# Substitutions in a minibinder against an Aeromonas L,D-transpeptidase domain

The starting design is a 74-residue minibinder that lays a long loop and two helices across an L,D-TPase catalytic domain-containing protein from Aeromonas.

Target: MKAAALLLSALFLNTALASPSTKTDPGIKADYVLIKKSSRVMFLLKNSRVIKSYRVSLGKRPVGRKIYQGDHRTPEGKYKIEYFNPNSNFYYSLKISYPNELDKMIAQKLNVKTGGDIFIHGLPNKFPDPDSFRGRDWTKGCVALTNKEIKEVVSLVPVGTTVQIIP

Starting binder: MLTLPPAPKGDSDSPEDFTDEELAEYFADFRRAPGGQSGPPAQREYRRRGDELVAANRDLIDEVPREYEERFLR

Predicted complex (target, then binder):
């Protein structure tokens, strides 16, 4: 079911990316967030249809799932939005529920610390220039958007929404 | 099994704990060596050791998803 939804979402995503945001009703909320790391794209979905897409920046070492604290990798797996922080050093941030149980099992087998504090967030308050960051993987593992984009995401994505991050 | 010491100071995962100096240094390093291994020598060595630990245990890591399914997705 998830694999079939992902395949259908990929087809819809290819056709829907031509017209960003013009069809989004301010009252519509996403029910699912999909981040495809290899494409550097975050999709907001409602009823398996893409309602918004964003180019994202990942951790500085973006290949492979996050395994240990400080590895600068962005997690892979299924998570939830835990809370919204409007007073982030990175403008707005949404905490995701890293580590999940699989992340913990892997870390336990290797006797390493998982780390934590993985967010979807904006740009640094001191360096908000989007041209300096677009097209670059610059974080310590978080997923970054421009300030305009994260402000829109926060308005569309409720706390508790599922976030899936795939390779 | 190899072990990995605690992450060096200033290399936490958390974006909320960056000082202005750490953030400026982070982007200075990024601009000088985009996409590469950057940061102070201790941080680079920590990650080198961490990656060696992961590579040495690839078979173990690849088996965990099956164990997870048995424990949590019955």
């Amino acid at each position: 079911m998830k694999a079939a939804a992902l395949l259908l979402s990929a087809l819809f995503l290819n056709t829907a990316l031509a017209s960003p945001s013009t069809k989004t009703d301010p009252g519509i909320k996403a029910d699912y967030v999909l981040i495809k790391k290899s494409s550097r794209v975050m999709f907001l979905l409602k009823n398996s249809r893409v309602i918004k897409s964003y180019r994202v920046s990942l951790g500085k070492r973006p290949v492979g799932r996050k395994i240990y604290q400080g590895d600068h990798r962005t997690p892979e797996g299924k998570y939830k939005i835990e809370y919204f922080n409007p007073n982030s050093n990175f403008y707005y941030s949404l905490k995701i529920s890293y580590p999940n149980e699989l992340d913990k099992m892997i870390a336990q087998k290797l006797n390493v610390k998982t780390g934590g504090d993985i967010f979807i967030h904006g740009l640094p308050n001191k360096f908000p220039d989007p041209d300096s960051f677009r097209g670059r993987d610059w974080t310590k593992g978080c997923v970054a958007l421009t300030n305009k984009e994260i402000k829109e995401v926060v308005s569309l994505v409720p706390v508790g929404t599922t976030v899936q991050i795939i390779p | 099994m190899l072990t990995l010491p605690p992450a060096p100071k200033g290399d936490s995962d958390s974006p909320e704990d960056f000082t202005d100096e750490e953030l400026a240094e982070y982007f200075a390093d990024f601009r000088r060596a985009p996409g590469g291994q950057s940061g102070p020598p201790a941080q680079r060595e920590y990650r080198r050791r961490g990656d060696e630990l992961v590579a040495a245990n690839r078979d173990l890591i690849d088996e965990v998803p099956r164990e997870y399914e048995e424990r949590f997705l019955r």

The loop runs past target Gln69, Phe90 and Lys140. Helix 1 brings aromatic rings to target Phe133 and Trp138, while helix 2 stretches from target Arg61 to Leu102 and Ile106. All structures and substitution effects here are inferred from computation, not measured. Each mutant is compared with the parent sequence, meaning the best design so far.

## Helix 1 and the loop

Arginine 31 to phenylalanine is favored by the calculation and is carried forward. The arginine only grazes target Ser132, whereas the ring packs against Ser132, Phe133 and Arg136. An aromatic probably suits this partly hydrophobic, positively charged patch better than another cation.

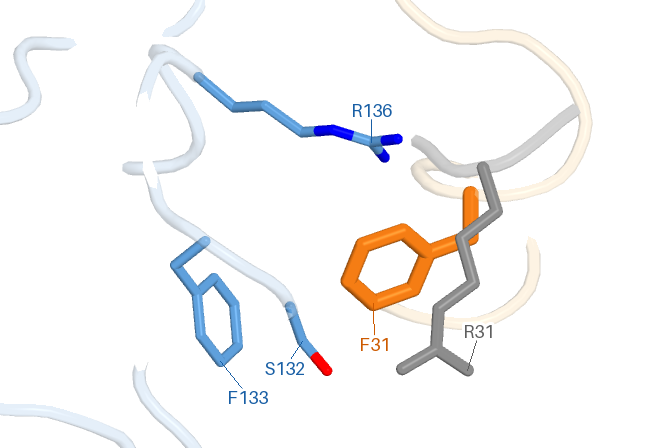
Arginine 31 (gray) to phenylalanine (orange), with target Ser132, Phe133 and Arg136 in blue. In every panel, a dashed line is a polar contact in that particular model; the text goes by what most predictions agree on, which may be fewer bonds.

Methionine 1 to phenylalanine with serine 14 to glycine underperforms in silico. Position 1 has no lasting contact either way, but glycine gives up the serine's hydrogen bond to target Asp117. That loss or a floppier loop could contribute.

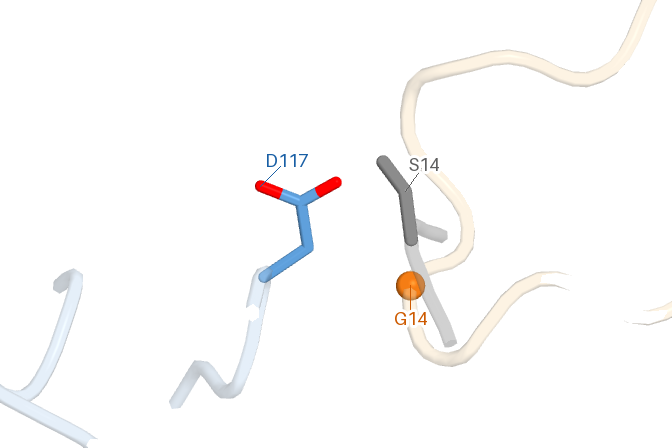
Serine 14 to glycine, beside target Asp117.

## Helix 2 and the loop

Isoleucine 61 to valine with tyrosine 68 to glutamate leaves the prediction about level. Position 61 trades target Ile106 and Leu110 for Ile67, and position 68 largely lets go of target Leu102 and Met105. This stretch seems tolerant, but the parent sequence stays.

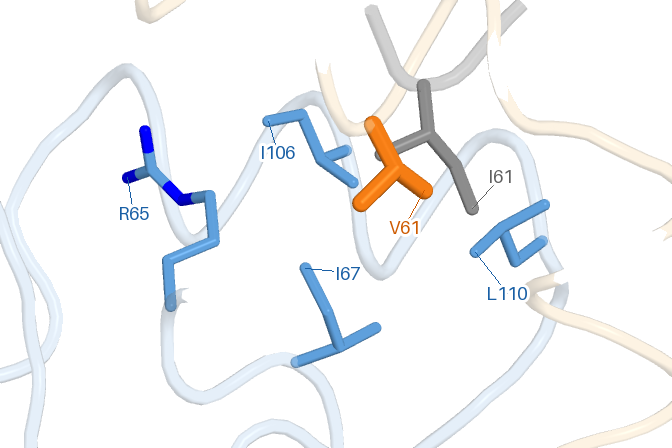
Isoleucine 61 to valine, among target Ile67, Ile106 and Leu110.

Alanine 7 to asparagine with aspartate 13 to threonine is disfavored. Both positions loosen their hold on target Gln69. The aspartate's salt bridge to target Lys66 also disappears, along with its hydrogen bonds to the Gly70 and Gly116 backbones.

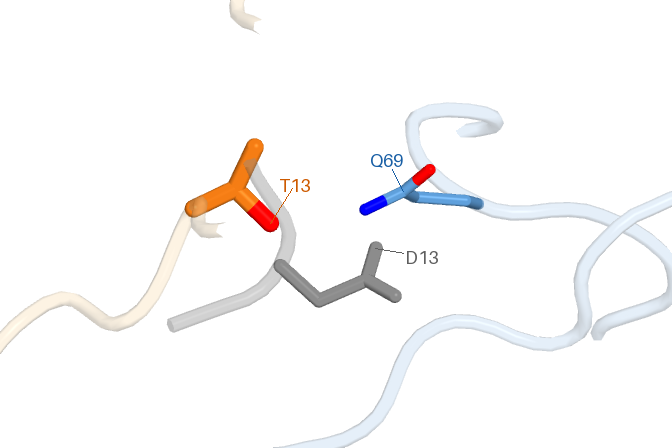
Aspartate 13 to threonine near target Gln69, with the old binder overlaid on the new pose.

The mutant combining arginine 47 to methionine and aspartate 51 to arginine underperforms. Methionine loses the hydrogen bond to target His72. Binder Asp51 pairs with target Arg61 and Arg73, so reversing its charge plausibly turns attraction into repulsion, though neither substitution is tested alone.

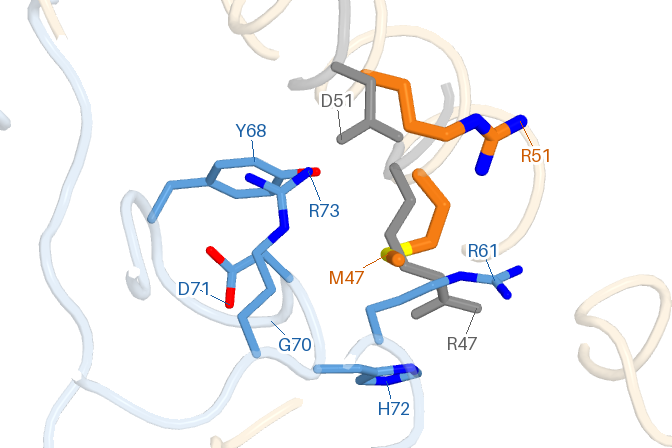
Arginine 47 to methionine and aspartate 51 to arginine, facing target Arg61, His72 and Arg73.

Leucine 4 to alanine with tyrosine 68 to glutamine is disfavored by the calculation. Alanine lacks the leucine's reach onto target Tyr68 and Val112, and glutamine keeps target Leu102 but loses Met105. Thinner packing at both ends of the binder may add up.

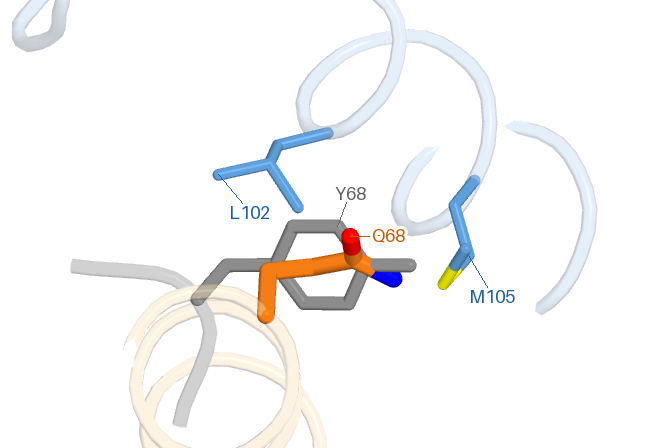
Binder tyrosine 68 to glutamine, near target Leu102 and Met105.

## Around target Phe90 and Lys140

Serine 12 to aspartate with proline 15 to methionine outperforms in silico, and both join the parent sequence. Binder Asp12 gains a hydrogen bond from its backbone to target Lys140. Methionine keeps the proline's contact with target Phe90 and exchanges Phe119 and Cys142 for Trp138 and Lys140. A flexible hydrophobic chain and an acid near the lysine could both help.

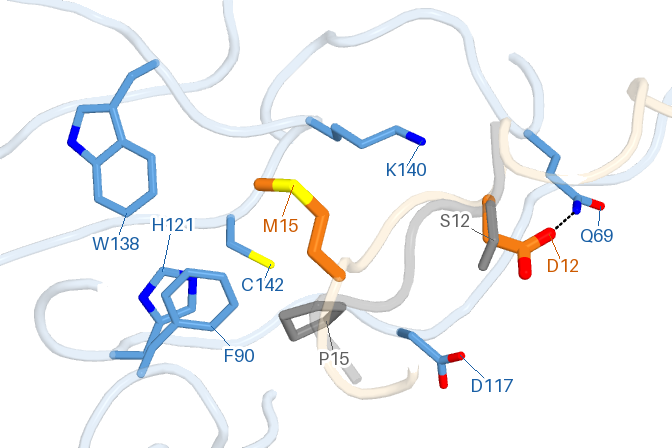
Proline 15 to methionine and serine 12 to aspartate, with target Phe90, Trp138 and Lys140.

With methionine 15 to serine and phenylalanine 31 to glutamine, the design underperforms. Serine retains only target Phe90, and glutamine makes no stable contact where the ring covers target Phe127, Ser132 and Phe133. Both patches appear to prefer nonpolar bulk, though their contributions cannot be separated.

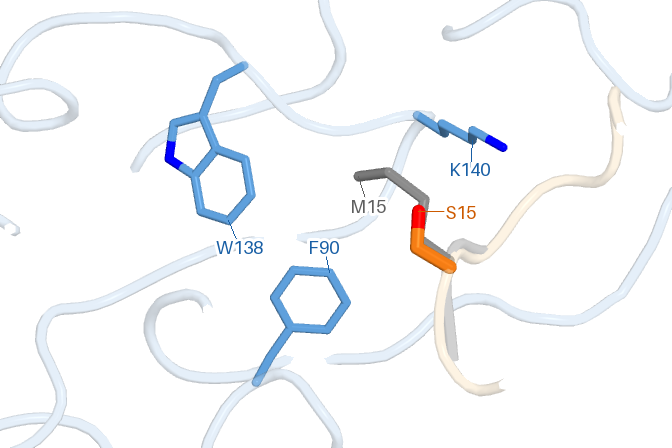
Methionine 15 to serine, beside target Phe90, Trp138 and Lys140.

Leucine 4 to asparagine with aspartate 13 to leucine makes little computed difference and is not kept. Packing on target Tyr68 and Val112 fades and the Lys66 salt bridge goes, while the new leucine's backbone bonds to target Lys140. The loop may rearrange to compensate, so the earlier setbacks cannot simply be pinned on lost contacts at positions 4 and 13.

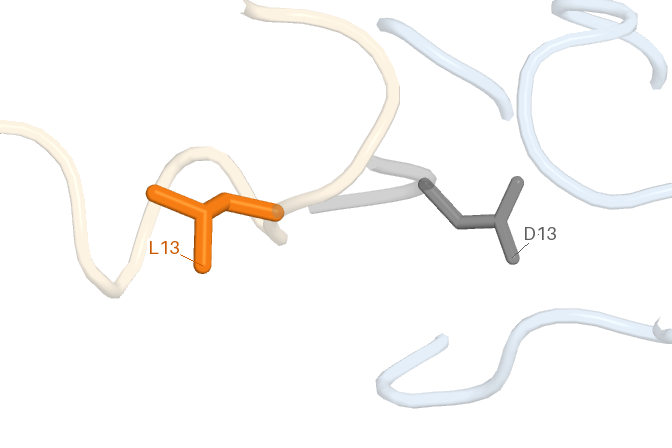
Aspartate 13 to leucine, with the old binder overlaid on the new pose.

## Along target Leu102, Ile106 and Leu110

Phenylalanine 18 to methionine with proline 65 to phenylalanine is favored, giving a new parent sequence. Position 18 loses a backbone hydrogen bond to target Asn89. At 65, proline reaches only target Leu102, while phenylalanine adds Arg65 and Ile106. That wider packing, perhaps with relief from a proline inside a helix, is a likely but unisolated explanation.

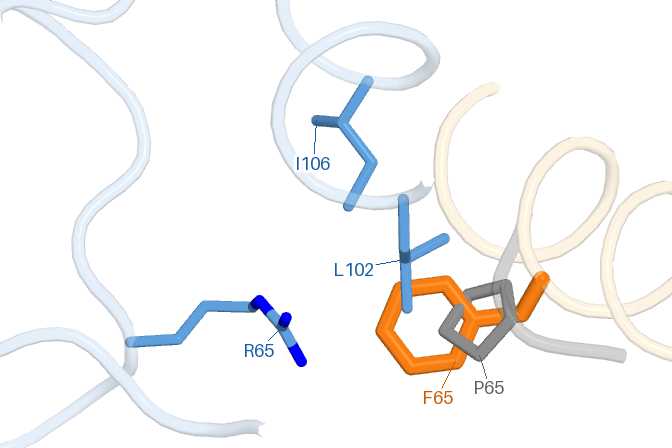
Proline 65 to phenylalanine, against target Arg65, Leu102 and Ile106.

Leucine 53 to glutamine with valine 54 to isoleucine comes out about even. Glutamine adds a hydrogen bond to the target Leu110 backbone, and isoleucine covers target Ile67 and Tyr68 just as valine does. The new bond may merely replace one to water, and neither substitution is retained.

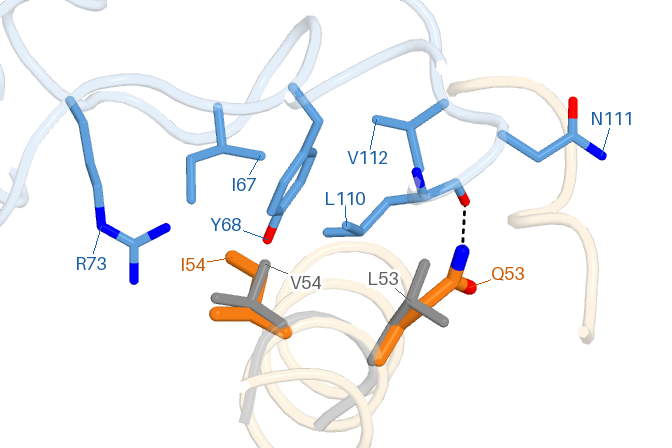
Valine 54 to isoleucine and leucine 53 to glutamine, near target Ile67, Tyr68 and Leu110.

Leucine 60 to isoleucine is essentially neutral in silico, so leucine stays. Either isomer rests against target Lys109.

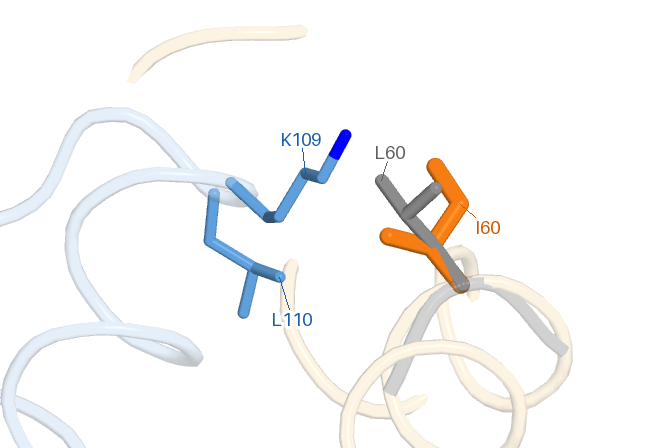
Leucine 60 to isoleucine, beside target Lys109 and Leu110.

Isoleucine 61 to leucine roughly matches the parent sequence and is set aside. Both side chains cover target Ile106 and Leu110, suggesting that branching matters little here.

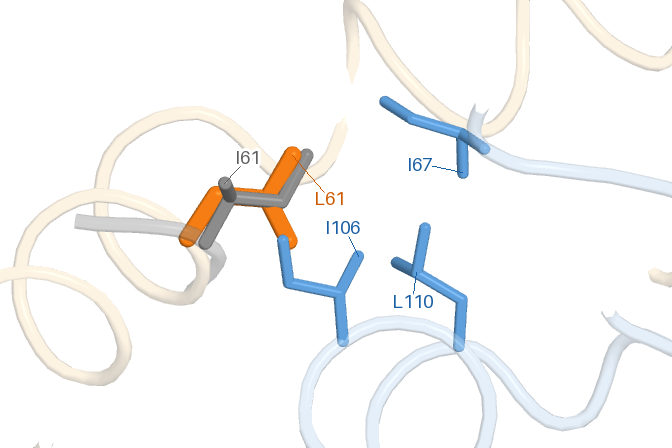
Isoleucine 61 to leucine, with target Ile67, Ile106 and Leu110.

Pairing valine 54 to isoleucine with phenylalanine 65 to isoleucine gives a near tie, and the parent sequence stands. Both positions keep their partners. Since isoleucine still reaches target Arg65, Leu102 and Ile106, position 65 apparently does not need a ring.

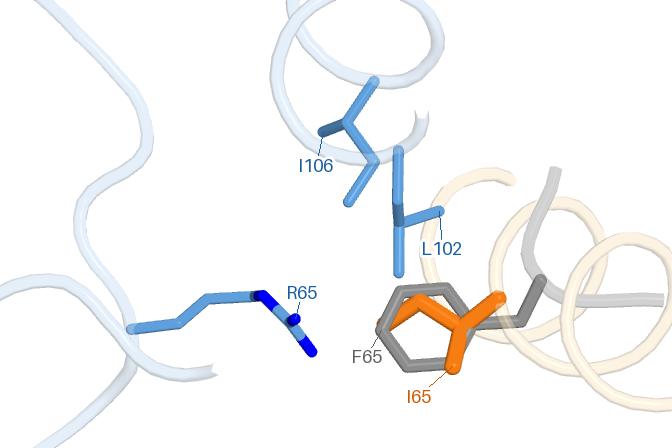
Phenylalanine 65 to isoleucine, against target Arg65, Leu102 and Ile106.

## Around target Lys60, Asn89 and Trp138

Tyrosine 26 to arginine with leucine 53 to lysine is disfavored by the calculation. The tyrosine lies against target Lys60 and Lys140 and hydrogen bonds to the Trp138 backbone. Arginine loses that bond and brings positive charge close to both lysines. This probably outweighs the bonds binder Lys53 gains to the backbones of target Leu110 and Asn111.

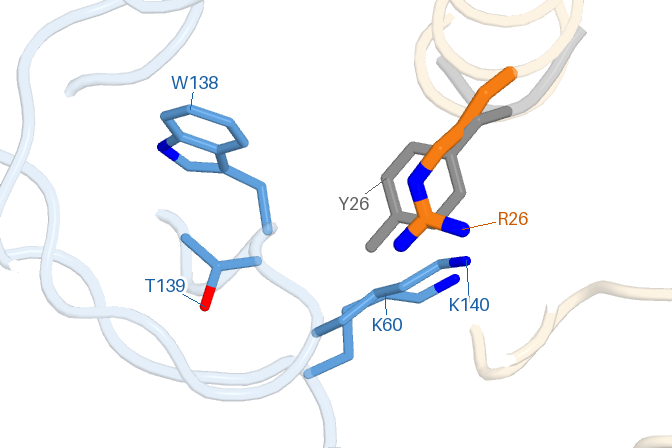
Tyrosine 26 to arginine, near target Lys60, Trp138 and Lys140.

Glutamate 16 to arginine with phenylalanine 31 to proline underperforms in silico. Arginine gains a salt bridge to target Asp117 but drops the hydrogen bond to Ser88. Proline forfeits the ring's packing on target Phe127, Ser132 and Phe133 and may distort helix 1, making it a reasonable suspect.

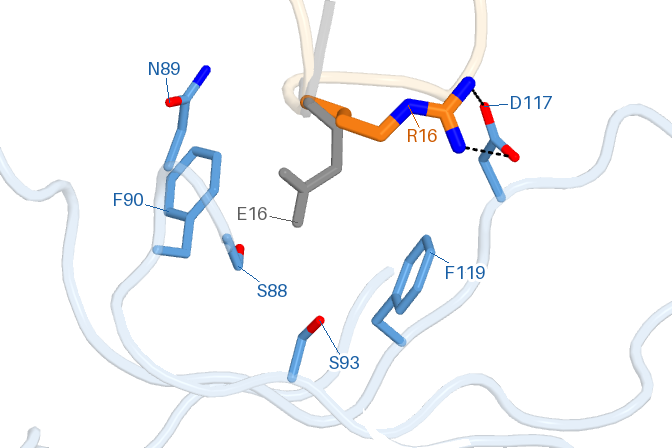
Glutamate 16 to arginine, among target Ser88, Asn89 and Asp117.

Methionine 15 to glutamine with valine 54 to serine is strongly disfavored. Glutamine still meets target Phe90 and Lys140 but loses Thr139, while serine comes away from target Ile67 and Tyr68. Given that isoleucine is tolerated at 54, losing a hydrophobic anchor there is a plausible cause, though a polar residue at 15 may share the cost.

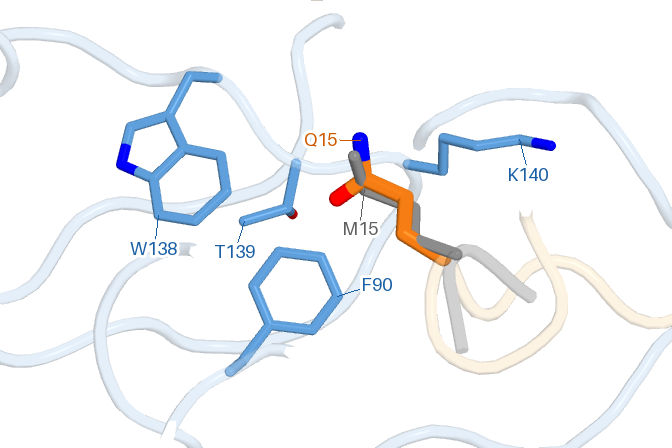
Methionine 15 to glutamine, with target Phe90, Thr139 and Lys140.

## The whole interface

The best design carries arginine 31 to phenylalanine, serine 12 to aspartate, proline 15 to methionine, phenylalanine 18 to methionine and proline 65 to phenylalanine. It far outperforms the start in silico, and its interface is predicted with confidence.

Final binder: MLTLPPAPKGDDDSMEDMTDEELAEYFADFFRAPGGQSGPPAQREYRRRGDELVAANRDLIDEVFREYEERFLR

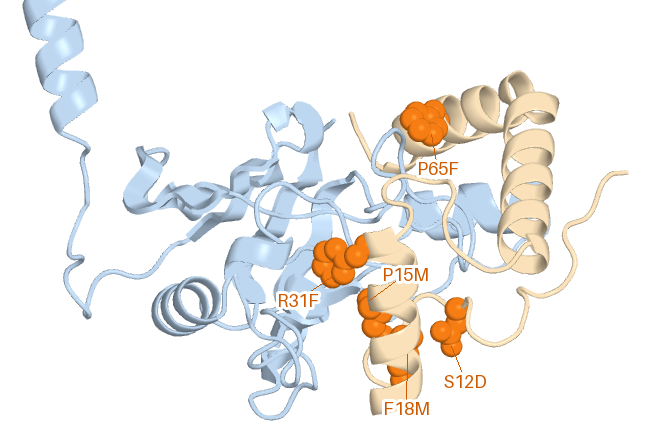
The final complex, with the target pale blue, the binder pale orange and substituted side chains as orange spheres.

The predictions favor hydrophobic anchors spread across the binder. The clearest is Phe31 against target Phe127 and Phe133, the only gain isolated by a single substitution. Paired substitutions point to methionine at 15 on target Phe90, valine or isoleucine at 54 on target Ile67 and Tyr68, and phenylalanine or isoleucine at 65 on target Leu102 and Ile106. Binder Phe27 and Phe30 also pack on target Trp138 but are untested, while positions 60 and 61 accept similar aliphatic residues.

Between these anchors, the predictions favor residues that complement a basic surface: binder Tyr26 against target Lys60 and Lys140, and binder Asp51 against target Arg61 and Arg73, with binder Arg47 keeping its bond to target His72. They argue against positive charge at 26 or 51, polar replacements at 15, 31 or 54, and proline at 31.